The target was a ribbon-helix-helix (RHH) domain-containing protein from Pseudomonadota.

Target sequence: MENRTARLTLLIDPAKKQIFEEICALHDLTPSQVVRQMIRDYVQQHGTPEQHARMPPNARLSTR

Starting antibody Fv, with heavy and light chains each numbered sequentially: VH: EVQLQQSGAELVKPGASVKLSCKASGYTFTKSAMHWVKQRPGRGLEWIGRIHPKEDVIKYNEKFKSKATLTVDKPSSTAYMQLSSLTSEDSAVYYCARSVTGDIIKLDYWGQGTTLTVSS VL: QAVVTQESALTTSPGETVTLTCRSSTGAVGDTYEVNWVQEKPDHLFTGLIGGATVRIPGVPARFSGSLIGNKAALTITGAQTEDEAIYFCALNGVFDTVFGGGTKLTVL

Every structure and binding change here was computed by a model, not measured.

## Candidate 1

Let's talk about heavy R50T + heavy S99H, which was predicted to hurt binding. In the starting design, heavy Arg50 lay against target His27 and Asp28 and hydrogen-bonded to the His27 backbone, while heavy Ser99 hydrogen-bonded to target Asp28. The candidate could not be placed reliably, so blaming the loss of those bonds was only an inference.

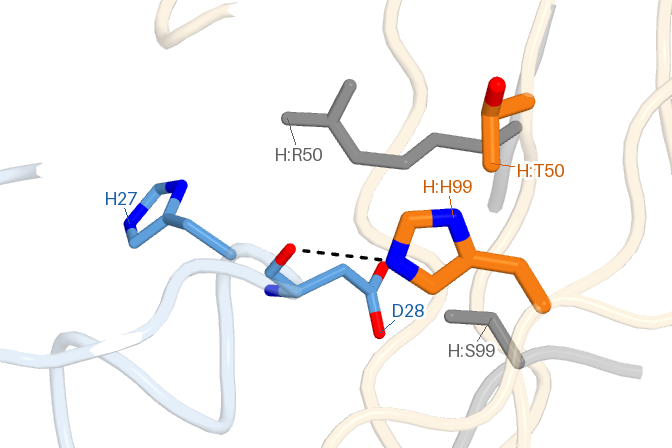
Heavy R50T + heavy S99H, with old side chains gray, new ones orange, and target His27 and Asp28 blue. The close-ups each come from a single predicted structure, whose polar contacts are dashed; the text follows the consensus of the predictions, so the two can differ.

## Candidate 2

When the binder carried light V95I + light F96Y, its predicted affinity held roughly steady. The larger isoleucine kept valine's contacts with target Leu29 and Gln37 and added Gln33. The aromatic ring traded target Gln37 and Arg60 for Thr63. The starting design remained the running best.

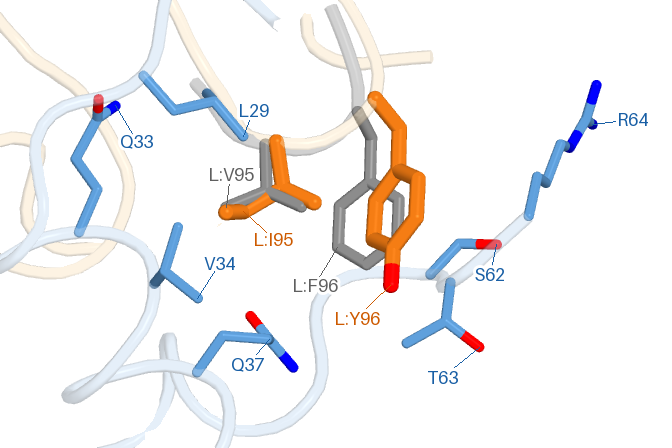
Light V95I + light F96Y, with target Leu29, Gln33, Gln37 and Thr63.

## Candidate 3

Benchmarked against the running best, light A28S + light F96Y ranked far higher for predicted binding. Light Ser28 still touched target Glu2 and added a backbone-to-backbone hydrogen bond with Pro57. This time the tyrosine stayed on target Gln37 and hydrogen-bonded to Asp41, which phenylalanine's ring cannot do. The same tyrosine had brought no net gain in candidate 2, so its value probably depended on context. Both substitutions were carried forward.

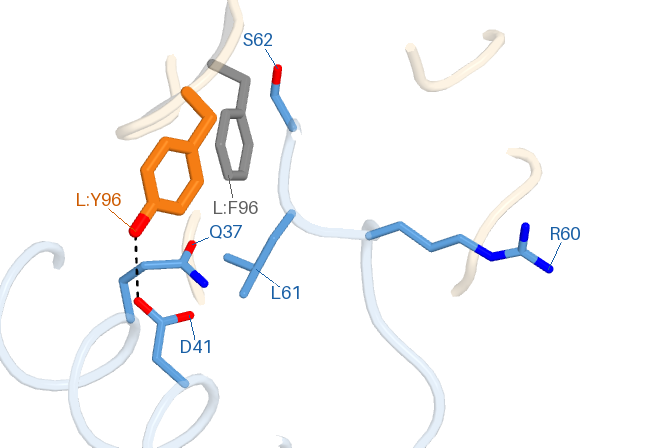
Light F96Y, with target Gln37, Asp41 and Arg60.

## Candidate 4

Introducing heavy I105R + light T32V raised the binder's predicted affinity. Heavy Ile105 had rested against target Asp28, Leu29 and Thr30, whereas arginine formed a salt bridge with Asp28. Light Val32 kept a backbone hydrogen bond to target Gln33 but gave up threonine's bonds to Gln37 and Asn58. Pairing the aspartate's charge plausibly outweighed those losses, though neither substitution was tried alone. This became the running best.

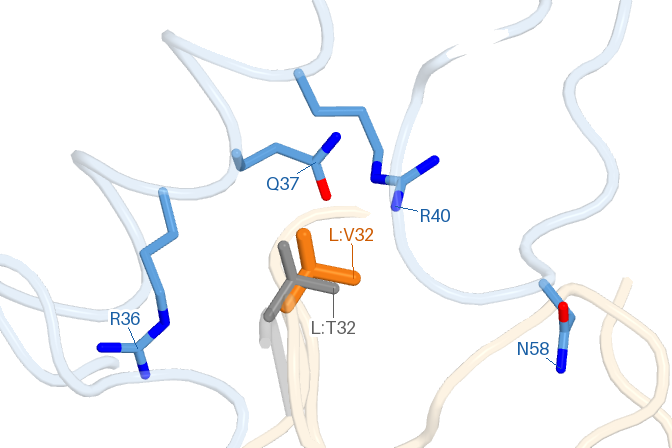
Light T32V, with target Arg36, Gln37, Arg40 and Asn58.

## Candidate 5

With heavy G102R + light Y33S, the binder was predicted to rank far below the running best. Heavy Arg102, like the glycine, only grazed target Thr30 and Pro31, and light position 33 went from brushing target Gln33 to touching Leu61. Elsewhere, heavy Arg105 lost its packing against target Asp28, as did light Val95 against target Val34. Replacing a flexible glycine may have distorted the heavy loop.

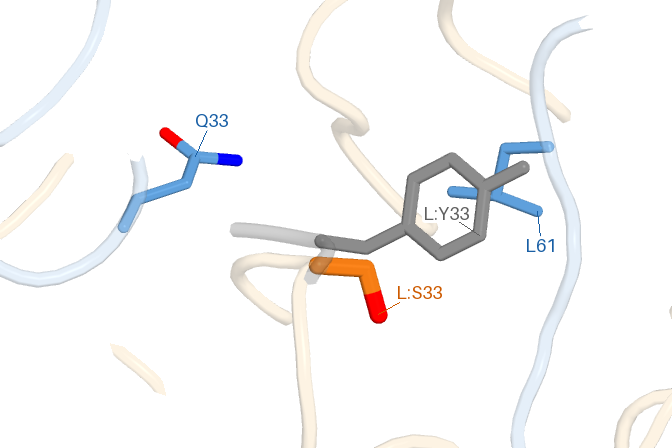
Light Y33S, with target Gln33 and Leu61.

## Candidate 6

The model's guess was that heavy R105N + light G94R greatly weakened binding. The short, neutral asparagine lost the salt bridge to target Asp28, and light Arg94 made no more of target Leu29 and Gln33 than glycine had. Light Tyr96 also lost its bond to target Asp41, perhaps because the added bulk disturbed its loop.

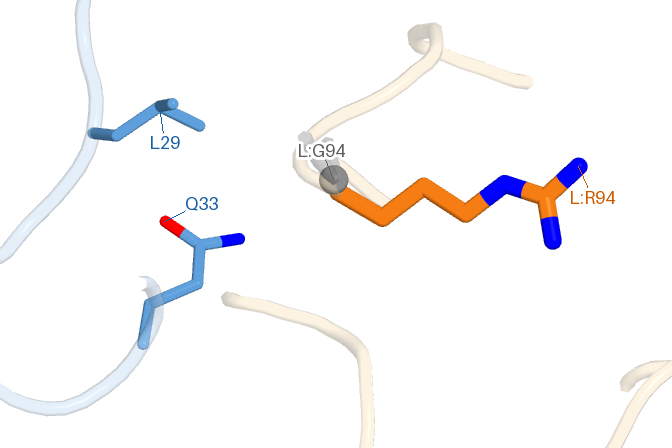
Light G94R, with target Leu29 and Gln33.

## Candidate 7

Let's turn to heavy T101A + light D97A, which helped binding in the model. Heavy Ala101 covered target Asp28 and Leu29 as threonine had. Light Asp97, originally paired with target Arg60, by now had no lasting partner, while alanine settled against target Leu61. A small nonpolar group presumably suited that leucine better than a charge. Light Ser24, Thr26 and Ser28 also gained contacts with target Ala59, Arg60 and Pro57, respectively. Both substitutions joined the running best.

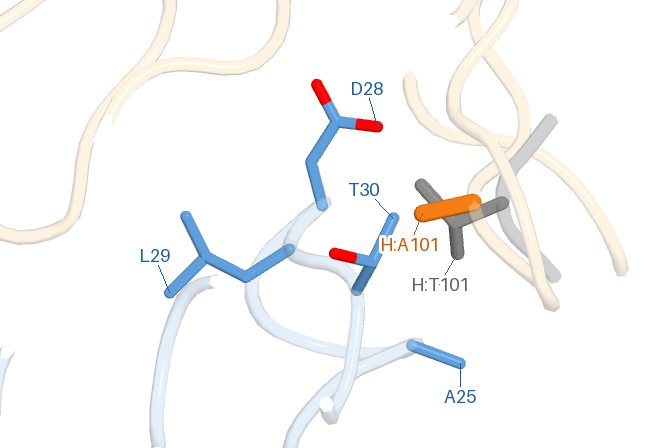
Heavy T101A, with target Ala25, Asp28, Leu29 and Thr30.

## Candidate 8

When the binder carried light T26S + light Y96F, its predicted affinity fell sharply. Serine touched target Ala59 but lost threonine's hydrogen bond to the Arg60 backbone. Phenylalanine, lacking the hydroxyl, lost the bond to target Asp41 and scarcely reached Gln37. Both substitutions were conservative, yet either broken bond could have mattered.

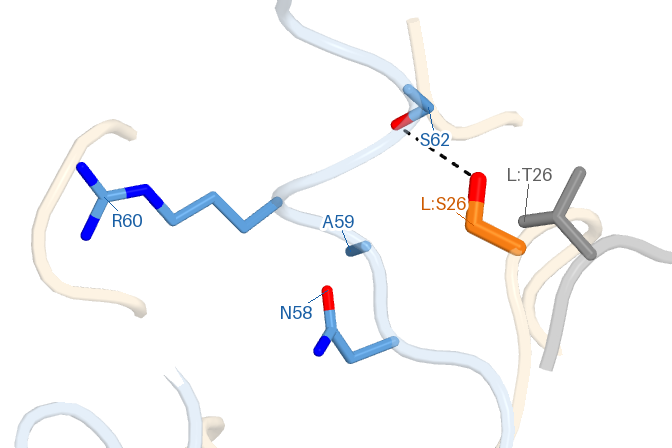
Light T26S, with target Ala59 and Arg60.

## Candidate 9

Set against the running best, heavy R50H + light G27L ranked far lower for computed binding. Histidine kept the bond to the target His27 backbone but no longer packed against that residue. Light Gly27 had skimmed target Pro57 through Ala59, whereas leucine only brushed Arg40. Nearby, light Ser24 and Thr26 lost their hold on target Ala59 and Arg60, suggesting that the loop accommodated leucine poorly.

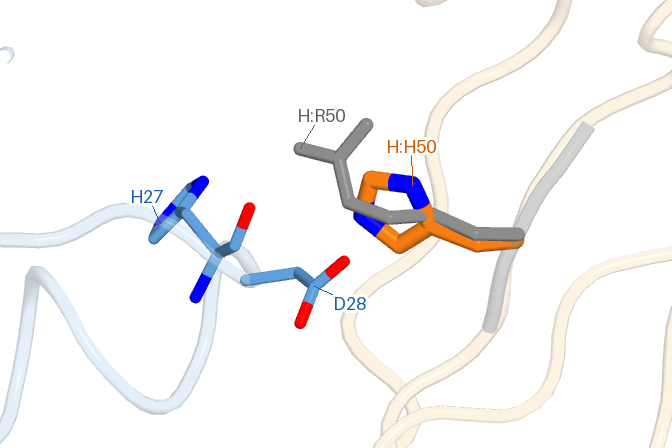
Heavy R50H, with target His27 and Asp28.

## Candidate 10

Introducing heavy R50K + light V95Y lowered predicted affinity by a wide margin. Lysine preserved the charge and the bond to the target His27 backbone, but not arginine's packing there. Light Val95 had fitted against target Leu29, Val34 and Gln37, while tyrosine lay on His27 and Leu29, possibly too large for the original niche. Heavy Ser99 also lost its bond to target Asp28.

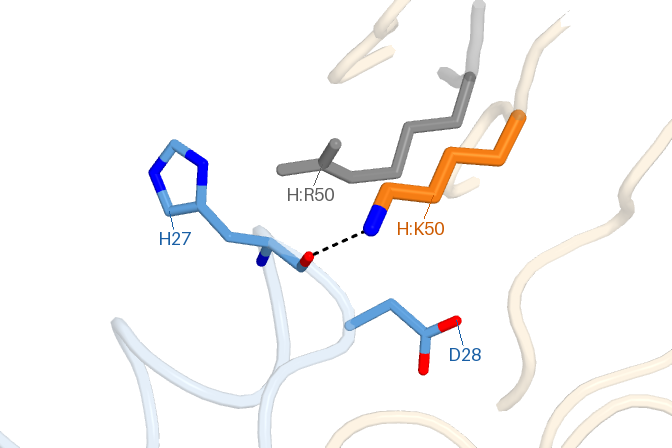
Heavy R50K, with target His27 and Asp28.

## Candidate 11

With heavy R105G + light Y33L, expected binding ranked far below the running best. Glycine removed the salt bridge to target Asp28, although heavy Lys106 formed one instead. Light Tyr33 had by now acquired hydrogen bonds to target Asn58 and the Ala59 backbone, along with packing against Ala59 and Leu61. Leucine kept none of these, and the replacement bridge apparently could not offset the combined losses.

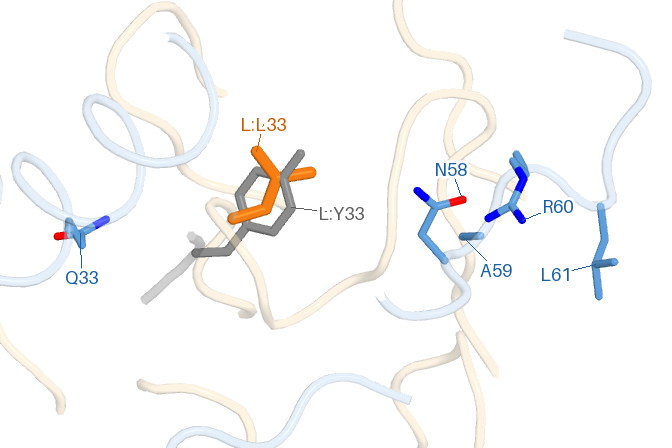
Light Y33L, with target Asn58, Ala59 and Leu61.

## Candidate 12

The prediction was that heavy R50V + heavy I104W severely weakened binding. Valine's side chain could not reproduce arginine's hydrogen bond to target His27, and tryptophan added bulk where isoleucine had hardly met target Thr30. No trustworthy arrangement of the complex emerged, so contacts could not settle the cause.

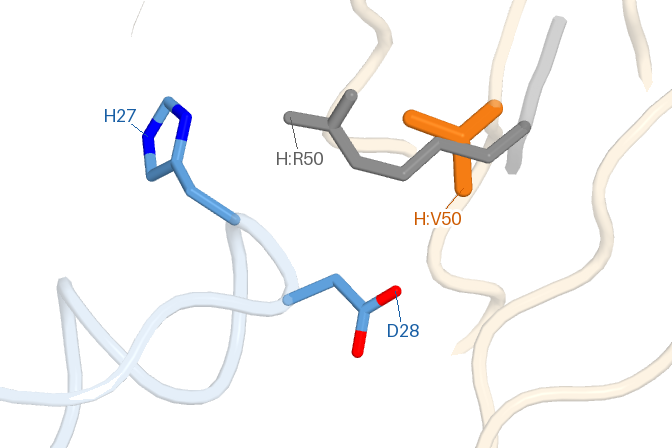
Heavy R50V, with target His27 and Asp28.

## Candidate 13

Let's look at heavy R105N + light S28V, which hurt modelled binding. Valine retained serine's contact with target Glu2 and its backbone bonds with Pro57 and Ala59, so those bonds did not require a hydroxyl. Asparagine again forfeited the salt bridge to target Asp28, making it the likelier cause.

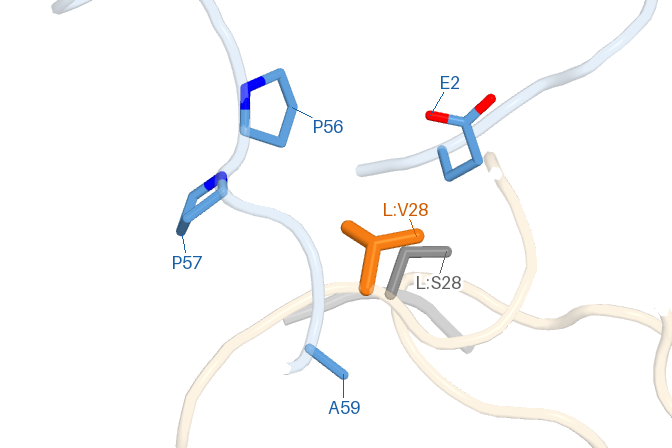
Light S28V, with target Glu2, Pro57 and Ala59.

## Candidate 14

When the binder carried light S28A + light V95I, its computed affinity dropped steeply. Alanine lost the backbone bonds with target Pro57 and Ala59, and isoleucine lost contact with target Val34. Since candidate 2 had tolerated that isoleucine, suspicion leaned toward alanine altering the loop's shape, though the backgrounds differed.

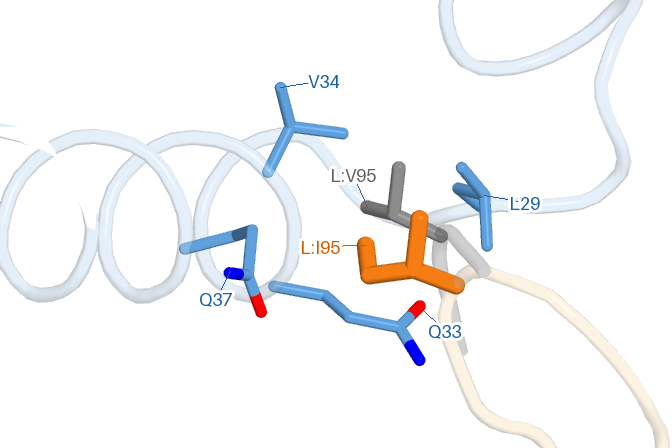
Light V95I, with target Leu29, Val34 and Gln37.

## Candidate 15

Benchmarked against the running best, heavy R105Y + light V32T ranked much lower for predicted binding. Tyrosine found no stable contact to replace the salt bridge with target Asp28. Threonine regained a hydrogen bond to target Gln37 but lost valine's packing against Arg36 and Arg40, and light Tyr33 lost its bond to target Asn58. The restored bond seemed poor compensation.

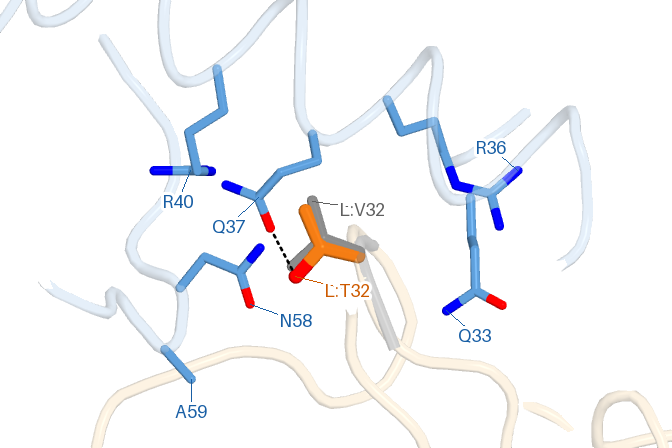
Light V32T, with target Gln33, Arg36, Gln37 and Arg40.

## The final design

Candidate 7 was the overall best, with a confidently modelled interface and far better predicted binding than the start. It carried heavy T101A + I105R and light A28S + T32V + F96Y + D97A.

Final sequence: VH: EVQLQQSGAELVKPGASVKLSCKASGYTFTKSAMHWVKQRPGRGLEWIGRIHPKEDVIKYNEKFKSKATLTVDKPSSTAYMQLSSLTSEDSAVYYCARSVAGDIRKLDYWGQGTTLTVSS VL: QAVVTQESALTTSPGETVTLTCRSSTGSVGDVYEVNWVQEKPDHLFTGLIGGATVRIPGVPARFSGSLIGNKAALTITGAQTEDEAIYFCALNGVYATVFGGGTKLTVL

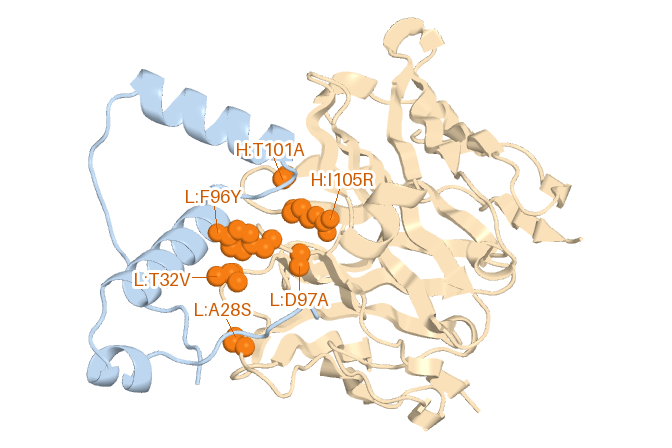
The final complex, with the target pale blue, the binder pale orange and the substituted side chains as orange spheres.

So what did this target want? Substitutions came in pairs, so individual preferences remained inferences. The predictions favored surrounding target Asp28 with hydrogen bonds from heavy His35 and Ser99 and a positive charge from heavy Arg105, with a small alanine sufficing at heavy 101. They also favored arginine at heavy 50, which both bonded to and packed against target His27.

On the light chain, they favored compact valines at 32 and 95 against the target helix around Gln37, with light Asp31 pairing with target Arg36 and Arg40, and light Tyr96 offering its hydroxyl to target Asp41. The target loop from Pro57 to Leu61 was best held by hydrogen bonds from light Thr26, Tyr33 and the Ser28 backbone, together with nonpolar light Ala97.

The predictions argued against replacing heavy Arg50 or Arg105, removing the hydrogen-bonding groups of those light tyrosines, or putting bulky side chains in place of the glycines at heavy 102, light 27 and light 94.